User: The target is a DUF2505 domain-containing protein from Nigerium, possibly a single domain: MKLTARHHFKASPDRVLAMLTDPAFLAHACERLGAHSHEVTVDGEASGSPTTSTRAVVEAPSEVSRFIGKTLTVVQTVAWGPRTASGGRDGRLDIAVPGLPVTLTGAAALSGTDAETSIDYDGELTVNVPFVGRQIEEQAAPEITGVLNSQQAIGEEWLATH
The starting minibinder is: SDEDREEMERIARRLAKRFKRLRRSGGGSPEQGFSLAILQLFTPMIAFALENDEAFEEFIKAMRKRRKR

Predicted complex (target, then binder):
């Protein structure tokens, strides 16, 4: 199932990328989204081609916890390319929940001016369950998109106070 | 079995009720984001299993494997 989102920030592309590759921001976002704990790794400098990896530990619904355990881990990896000729960035986004047949894979395109930045997300949500994967994708997609949009709001607040 | 089906029906009702409660109380708050997304993955999976005999048997088999712990 195709998922798209477009995020806007009142900051330069360099400031936005610095935020998105800042371990303090990534940890903060995990906490704001309801994670019990988190592990964040950033490899490389923002001026180069950094890769971020975020593991967010969340509670499993108590109704099913005796079957799947008390927690689930959401793993997000973003591999950013070098600055483009226009001053933007291209990124590869991979999100998975180990133990569940769910992935979101796609591209992020960061562009803008000194005053504002847009990020265009274009991804594929896959629920790999025979016969009903598409139906599950359709029901879950609004809430998954909601998490992505909450990250924009958290980022705008961060830029305003940092 | 009838007991297993009744248990799954109770789980499905509780998940749906939790989703409604969470969405009402969260008011669009980001703190509920992961929980809402996870609930919307499990609720339709269980609902489909209850309406499809082959999916129901696969789901029950998977749950019994996990209970061995």
């Amino acid at each position: 199932m195709k998922l798209t989102a477009r995020h806007h920030f009142k900051a330069s592309p360099d400031r936005v990328l610095a935020m998105l590759t800042d371990p303090a921001f990534l940890a903060h976002a995990c906490e704001r989204l309801g994670a019990h704990s988190h592990e964040v790794t950033v490899d490389g400098e923002a001026s180069g081609s950094p890769t971020t990896s975020t593991r967010a530990v969340v509670e499993a619904p108590s109704e099913v916890s005796r079957f799947i355990g008390k927690t689930l881990t959401v793993v997000q990896t973003v591999a950013w390319g070098p600055r483009t000729a226009s001053g933007g960035r291209d990124g590869r986004l991979d999100i998975a929940v180990p133990g569940l047949p769910v992935t979101l894979t796609g591209a992020a395109a960061l562009s803008g001016t000194d005053a504002e930045t847009s990020i265009d997300y274009d991804g594929e949500l896959t629920v790999n369950v025979p016969f009903v994967g598409r139906q599950i994708e359709e029901q879950a997609a609004p809430e998954i998109t909601g998490v992505l949009n909450s990250q924009q709001a958290i980022g705008e607040e961060w830029l305003a106070t940092h | 079995s009838d007991e297993d089906r009744e248990e799954m029906e109770r789980i499905a009702r509780r998940l749906a009720k939790r989703f409604k409660r969470l969405r009402r109380s969260g008011g669009g708050s980001p703190e509920q984001g992961f929980s809402l997304a996870i609930l919307q993955l499990f609720t339709p999976m269980i609902a489909f299993a209850l309406e499809n005999d082959e999916a129901f048997e696969e789901f029950i088999k998977a749950m019994r494997k996990r209970r061995k712990r």
Where do they meet?

Expert: The binder's second helix lies across a hydrophobic target surface including Leu33, Val58, Pro61, Leu72, Val102 and Ile136. Its first helix faces the target's Glu63, Arg66 and Phe67. Every structure and outcome here is computed, not measured.

User: What is expected from Phe34 to Lys with Phe42 to Met?

Expert: Binding is likely impaired, so the start remains the incumbent, the best so far. Phe34 originally contacts target Leu33 and Val58, and Phe42 contacts target Val64, Ile68 and Leu100. The variant cannot be placed reliably, and either substitution could disturb this hydrophobic packing.

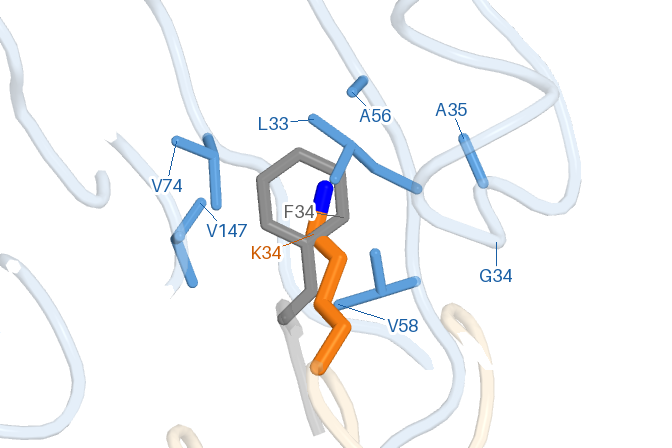
Phe34 to Lys near target Leu33 and Val58, with the old side chain gray, the new orange and target residues blue. Only one of the repeated predictions is pictured each time, with dashes for its possible hydrogen bonds; only those that persist from model to model count as bonds in the text.

User: Is the binder worse after Phe34 to Leu with Arg67 to Gln?

Expert: No, it is predicted to bind about the same, and the incumbent stays. The smaller Leu34 keeps target Leu33 and Val58 but loses Ala35, Ala56 and Val74. Gln67 hydrogen-bonds to the backbone of target Arg66, perhaps compensating.

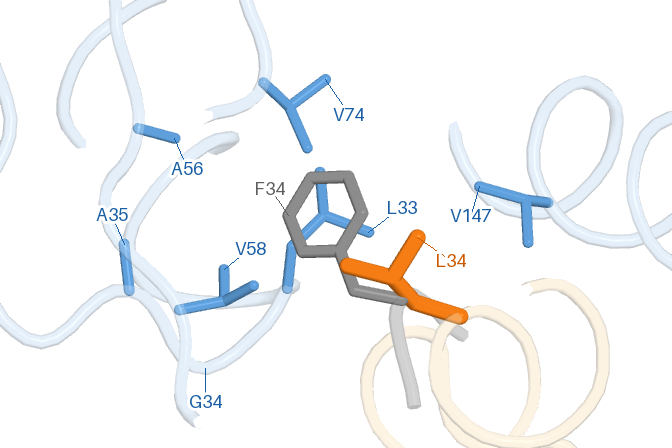
Phe34 to Leu near target Leu33 and Val58.

User: My colleague thinks Phe34 to Gln with Met63 to Leu weakens binding. Is that so?

Expert: Yes, the prediction agrees. Gln34 brings polarity to a hydrophobic patch, and Leu63 replaces a methionine resting against target Phe67. With no dependable model of the complex, neither can be singled out.

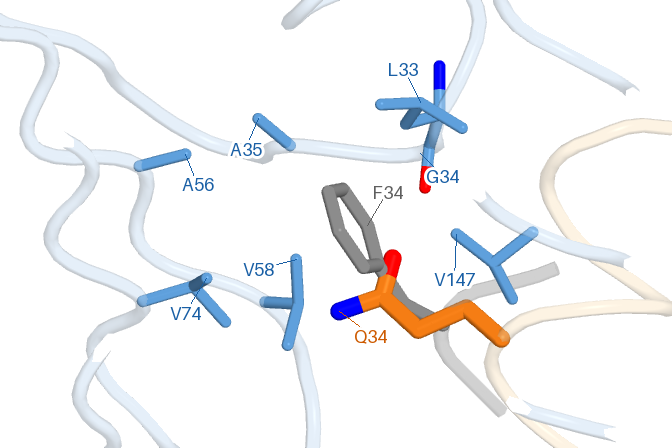
Phe34 to Gln near target Val58 and Val74.

User: Does Pro44 to Ser reduce binding?

Expert: No, predicted binding improves greatly, making this the incumbent. Serine keeps proline's contacts with target Ile136 and Gln139, while binder Gln40 gains a hydrogen bond to that glutamine. Proline lacks a backbone amide hydrogen, so removing it plausibly relaxes the second helix.

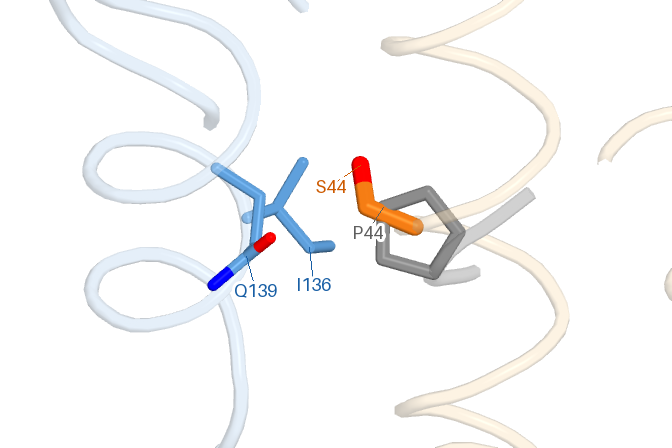
Pro44 to Ser near target Ile136 and Gln139.

User: What should I expect from Arg18 to Tyr with Phe34 to Leu?

Expert: Binding is likely much impaired, and the binder's placement becomes uncertain. Tyrosine cannot reproduce Arg18's salt bridge with target Glu63. Since Leu34 is tolerated in an earlier pairing, suspicion falls on the lost arginine.

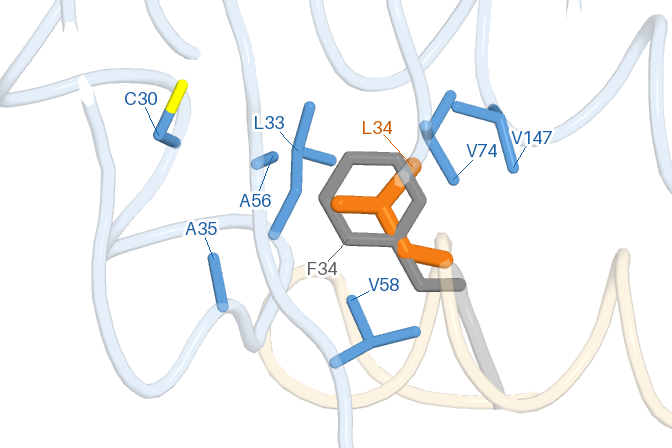
Phe34 to Leu near target Leu33 and Val74.

User: Is the binder worse after Ile11 to Tyr with Arg14 to Glu?

Expert: Yes, far worse in the prediction. Tyr11 meets target Phe67, which isoleucine only grazes, but Glu14 loses arginine's contact with target Glu63. Repulsion between the glutamates may contribute.

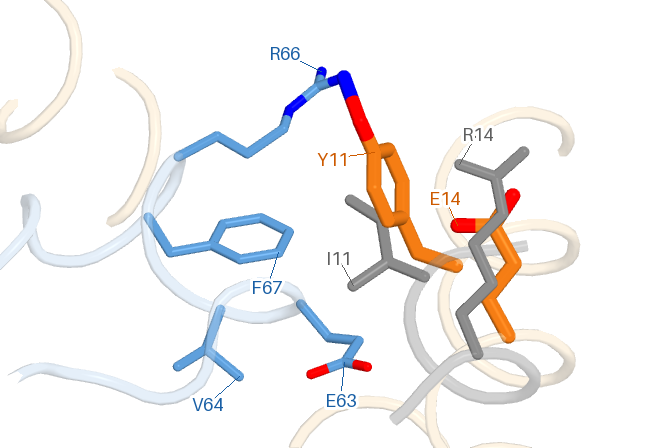
Ile11 to Tyr and Arg14 to Glu near target Glu63 and Phe67.

User: My colleague expects weaker binding from Phe19 to Trp with Ala55 to Met. Do you?

Expert: Yes, a large loss is predicted. Trp19 keeps its contact with target Glu143 and adds a hydrogen bond, while Met55 still meets target Phe131 and Val132. Binder Asn52 and Glu54 lose that phenylalanine, hinting at crowding, but the contacts explain little.

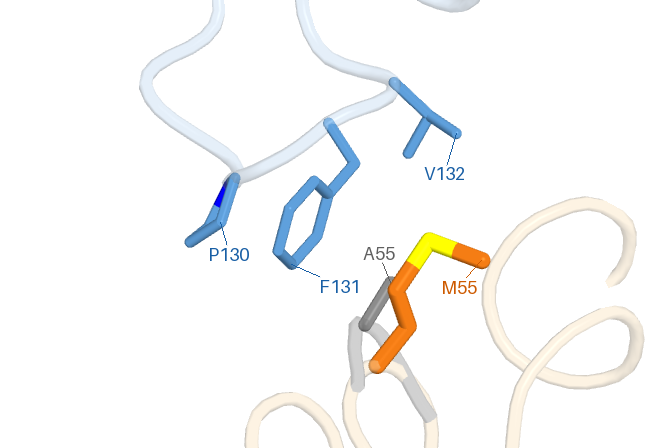
Ala55 to Met near target Phe131 and Val132.

User: Does Leu36 to Phe with Leu39 to Asn reduce binding?

Expert: Yes, sharply, according to the model. Position 36 only brushes target Glu143 either way, while Asn39 largely gives up leucine's contact with target Pro61. A polar side chain probably suits that nonpolar ring poorly, though Phe36 may share responsibility.

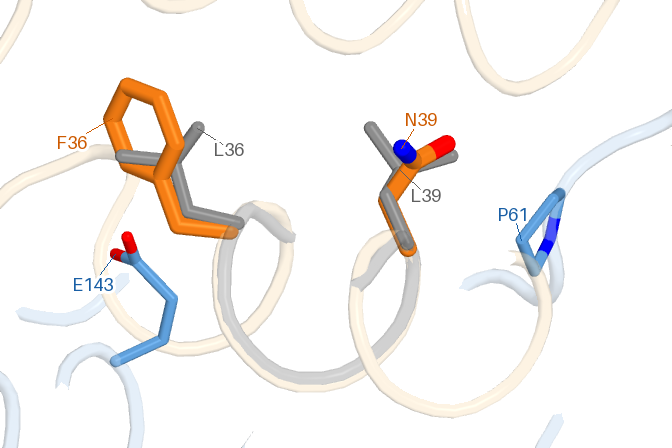
Leu36 to Phe and Leu39 to Asn near target Glu143 and Pro61.

User: What is the outlook for Glu31 to Arg with Ala49 to Asn?

Expert: Binding is likely improved, and both substitutions join the incumbent. Position 31 keeps its backbone hydrogen bond to target Arg32. Asn49 lightly touches target Val129 and Ile136, besides the Val132 that alanine reaches. These small changes don't explain the gain.

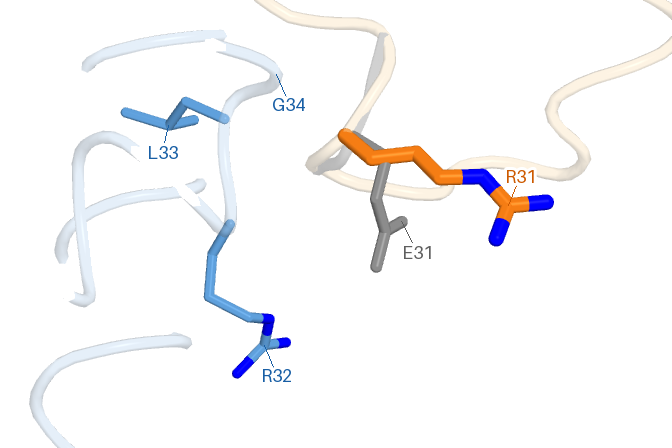
Glu31 to Arg near target Arg32, Leu33 and Gly34.

User: Is the binder worse after Phe34 to Gln alone?

Expert: No, predicted binding is about equal, so the incumbent stays. Gln34 loses the ring's hydrophobic contacts but hydrogen-bonds to the backbone of target Leu33, and binder Pro30 gains target Ser150 and Ile154. The ring appears dispensable here, casting some suspicion on Leu63 in the earlier pairing.

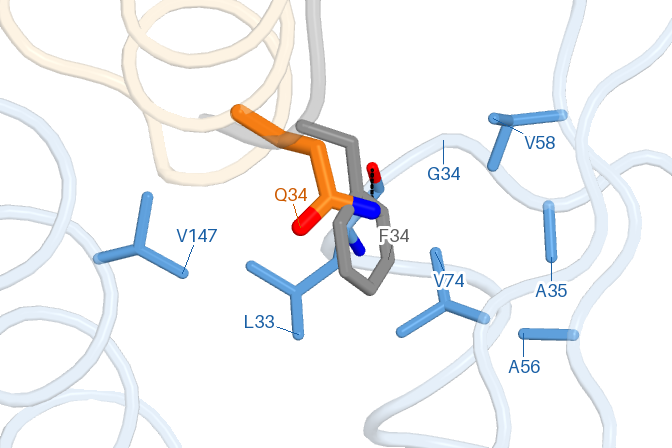
Phe34 to Gln near target Leu33 and Val58.

User: My colleague suspects Phe19 to Leu with Phe34 to Met binds more poorly. Is that true?

Expert: No, it is predicted to bind more strongly and becomes the incumbent. Leu19 lets go of target Glu143, and Met34 retains only target Leu33. Binder Pro30 settles against target Leu33, Ser150 and Ile154, so smaller side chains may let the helix seat better.

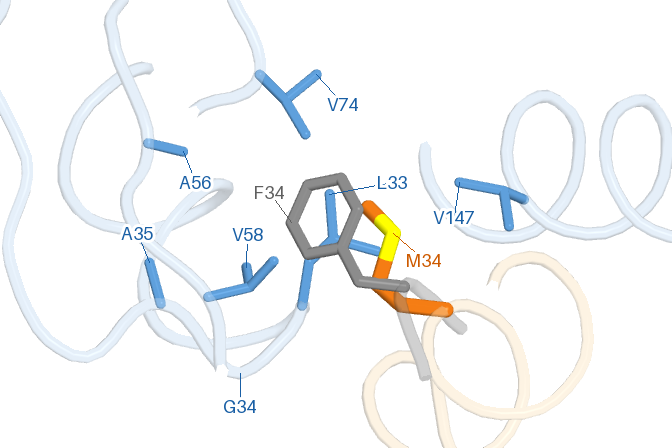
Phe34 to Met near target Leu33 and Val58.

User: Does Arg14 to Lys with Glu58 to Ile reduce binding?

Expert: No, expected binding increases, and both are carried forward. Lys14 preserves the positive charge beside target Glu63. Where glutamate only skims target Phe131, Ile58 rests against target Pro130. That hydrophobic contact may help, though its effect isn't isolated.

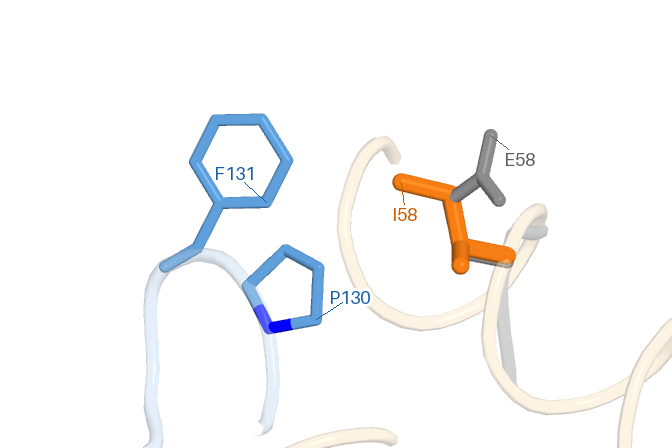
Glu58 to Ile near target Pro130 and Phe131.

User: What is predicted for Phe48 to Pro with Glu54 to Lys?

Expert: Binding is likely much impaired. Pro48 keeps target Val132 and Gln135 but loses the ring's contacts with Ile136 and Gln139, and may distort the helix. Position 54 meets target Phe131 either way.

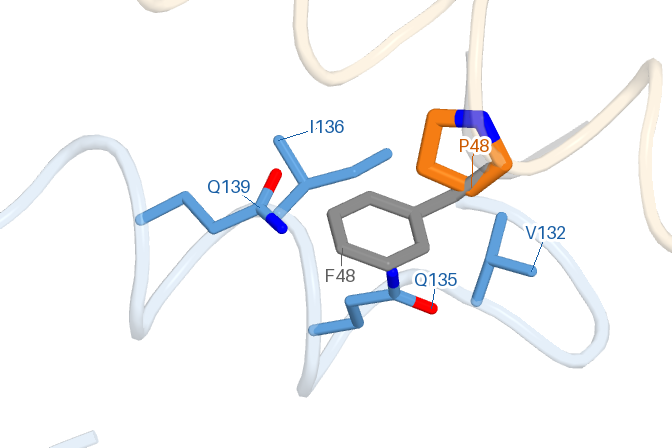
Phe48 to Pro near target Val132, Gln135, Ile136 and Gln139.

User: Is the binder worse after Ala37 to Phe with Ser44 to Trp?

Expert: Yes, it is modelled as far worse. Phe37 trades alanine's contact with target Glu143 for Ala140 and Ile144, while Trp44 adds target Gln139 to Ile136. Binder Ala55 and Arg66 lose contacts, suggesting that the added bulk displaces the binder.

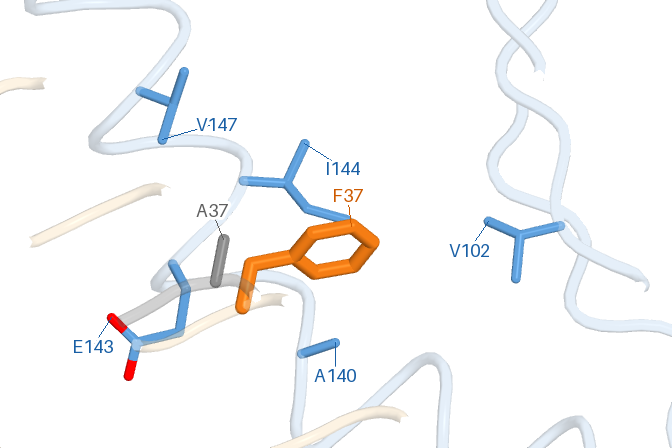
Ala37 to Phe near target Ala140, Glu143 and Ile144.

User: My colleague thinks Gly33 to Met with Leu39 to Ile weakens binding. What is your view?

Expert: Predicted binding is comparable, and neither is kept. Met33 reaches target Gly146 and Val147, beyond glycine's faint contact, without evident benefit. Ile39 preserves the hydrophobic contact with target Pro61.

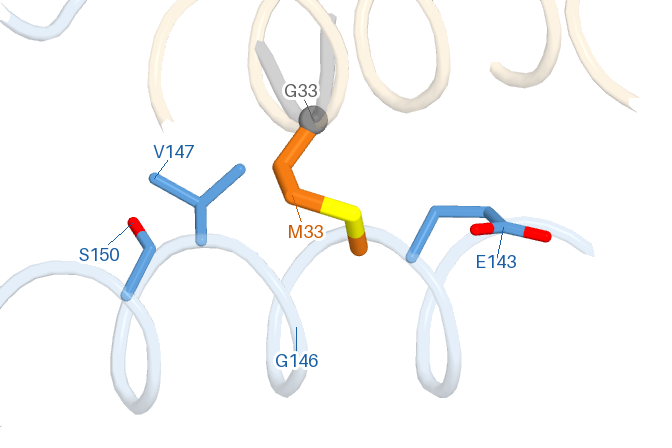
Gly33 to Met near target Gly146 and Val147.

User: Does Arg18 to Met with Ala37 to Asn reduce binding?

Expert: Yes, the predicted loss is large, and no convincing complex emerges. Met18 cannot form the salt bridge with target Glu63, and Asn37 enlarges a small residue lying against target Glu143. Either could be responsible.

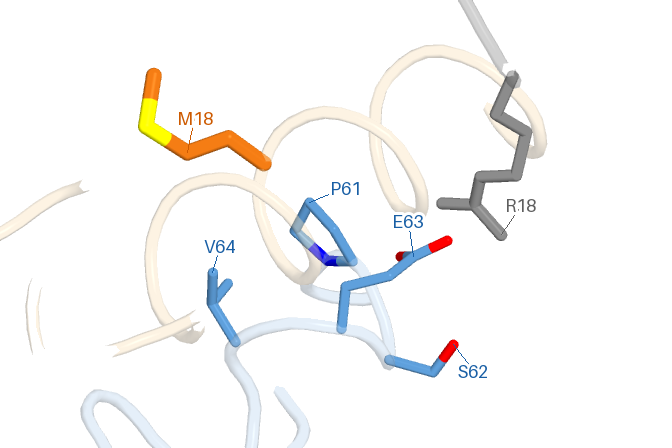
Arg18 to Met, laid onto the earlier design's pose, near target Ser62 and Glu63.

User: What is expected from Glu54 to Lys with Arg69 to Leu?

Expert: Binding is likely comparable, so the incumbent stands. Lys54 meets target Phe131 as glutamate does, and position 69 stays clear of the target. This points to Pro48 as the liability in the earlier pairing with Lys54.

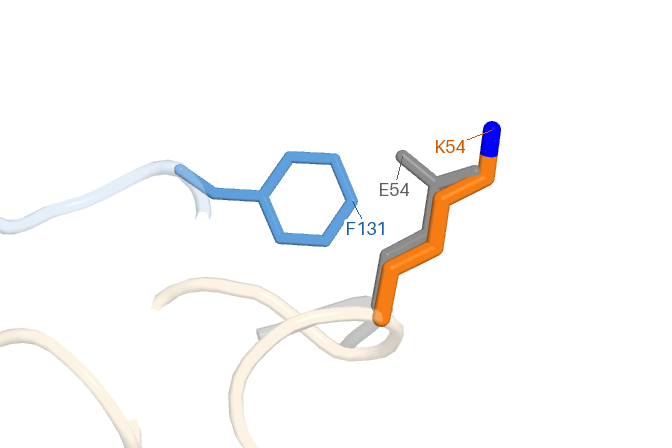
Glu54 to Lys near target Phe131.

User: Is the binder worse after Pro30 to Glu with Asn49 to Gln?

Expert: Yes, it is predicted to bind worse. Glu30 gains a salt bridge with target Arg32 and keeps Ile154, but loses Leu33 and Ser150. Gln49 makes firmer contact with target Val129. Proline's compact fit may be worth more than the charge pair.

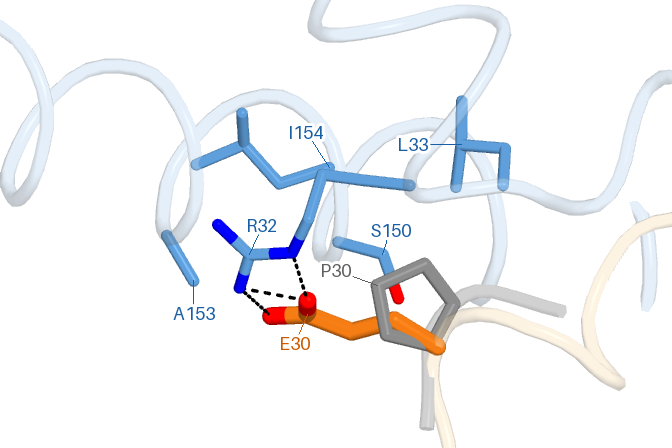
Pro30 to Glu near target Arg32, Leu33, Ser150 and Ile154.

User: My colleague expects poorer binding from Glu7 to Arg with Gly33 to Phe. Do you agree?

Expert: No, computed binding is comparable, and the incumbent stays. Arg7 replaces a salt bridge to target Arg66 with a like-charge encounter, while Phe33 covers target Gly146, Val147 and Ser150. The effects may cancel, or both may be small.

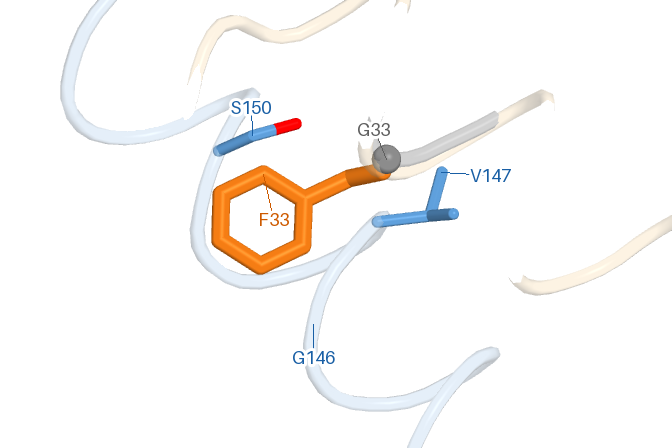
Gly33 to Phe near target Gly146, Val147 and Ser150.

User: Which design comes out best?

Expert: The incumbent, predicted to bind far better than the start, carries Lys14, Leu19, Arg31, Met34, Ser44, Asn49 and Ile58: SDEDREEMERIARKLAKRLKRLRRSGGGSPRQGMSLAILQLFTSMIAFNLENDEAFEIFIKAMRKRRKR

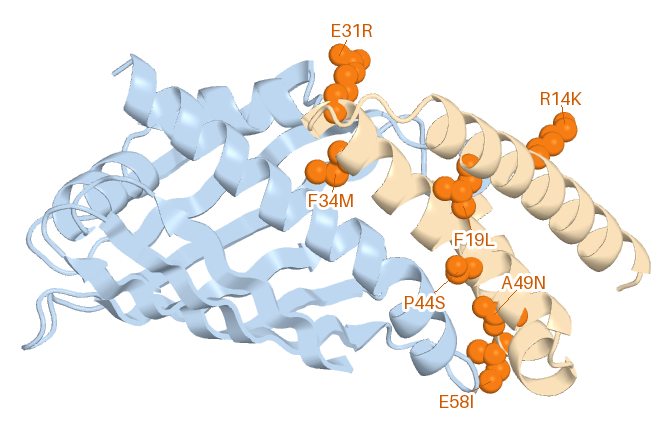
The final complex, with the target pale blue, the binder pale orange and changed side chains as orange spheres.

User: What does this target want from a binder?

Expert: The predictions favor a hydrophobic second helix, with binder Ile38, Leu41, Phe42, Met45 and Phe48 covering the target from Pro61 and Leu72 to Val102 and Ile136. The clearest single gain is serine replacing proline at binder position 44.

Most other preferences are inferred from paired substitutions. On the binder, they favor Arg18 and a positive residue at 14 facing target Glu63, Pro30 against target Leu33 and Ile154, leucine or isoleucine at 39 against target Pro61, and isoleucine at 58 beside target Pro130. Binder position 34 needs no aromatic ring, and 33 accepts bulk.

The predictions argue against proline in the middle of the second helix, large side chains at binder positions 37 and 44, and negative charge near target Glu63.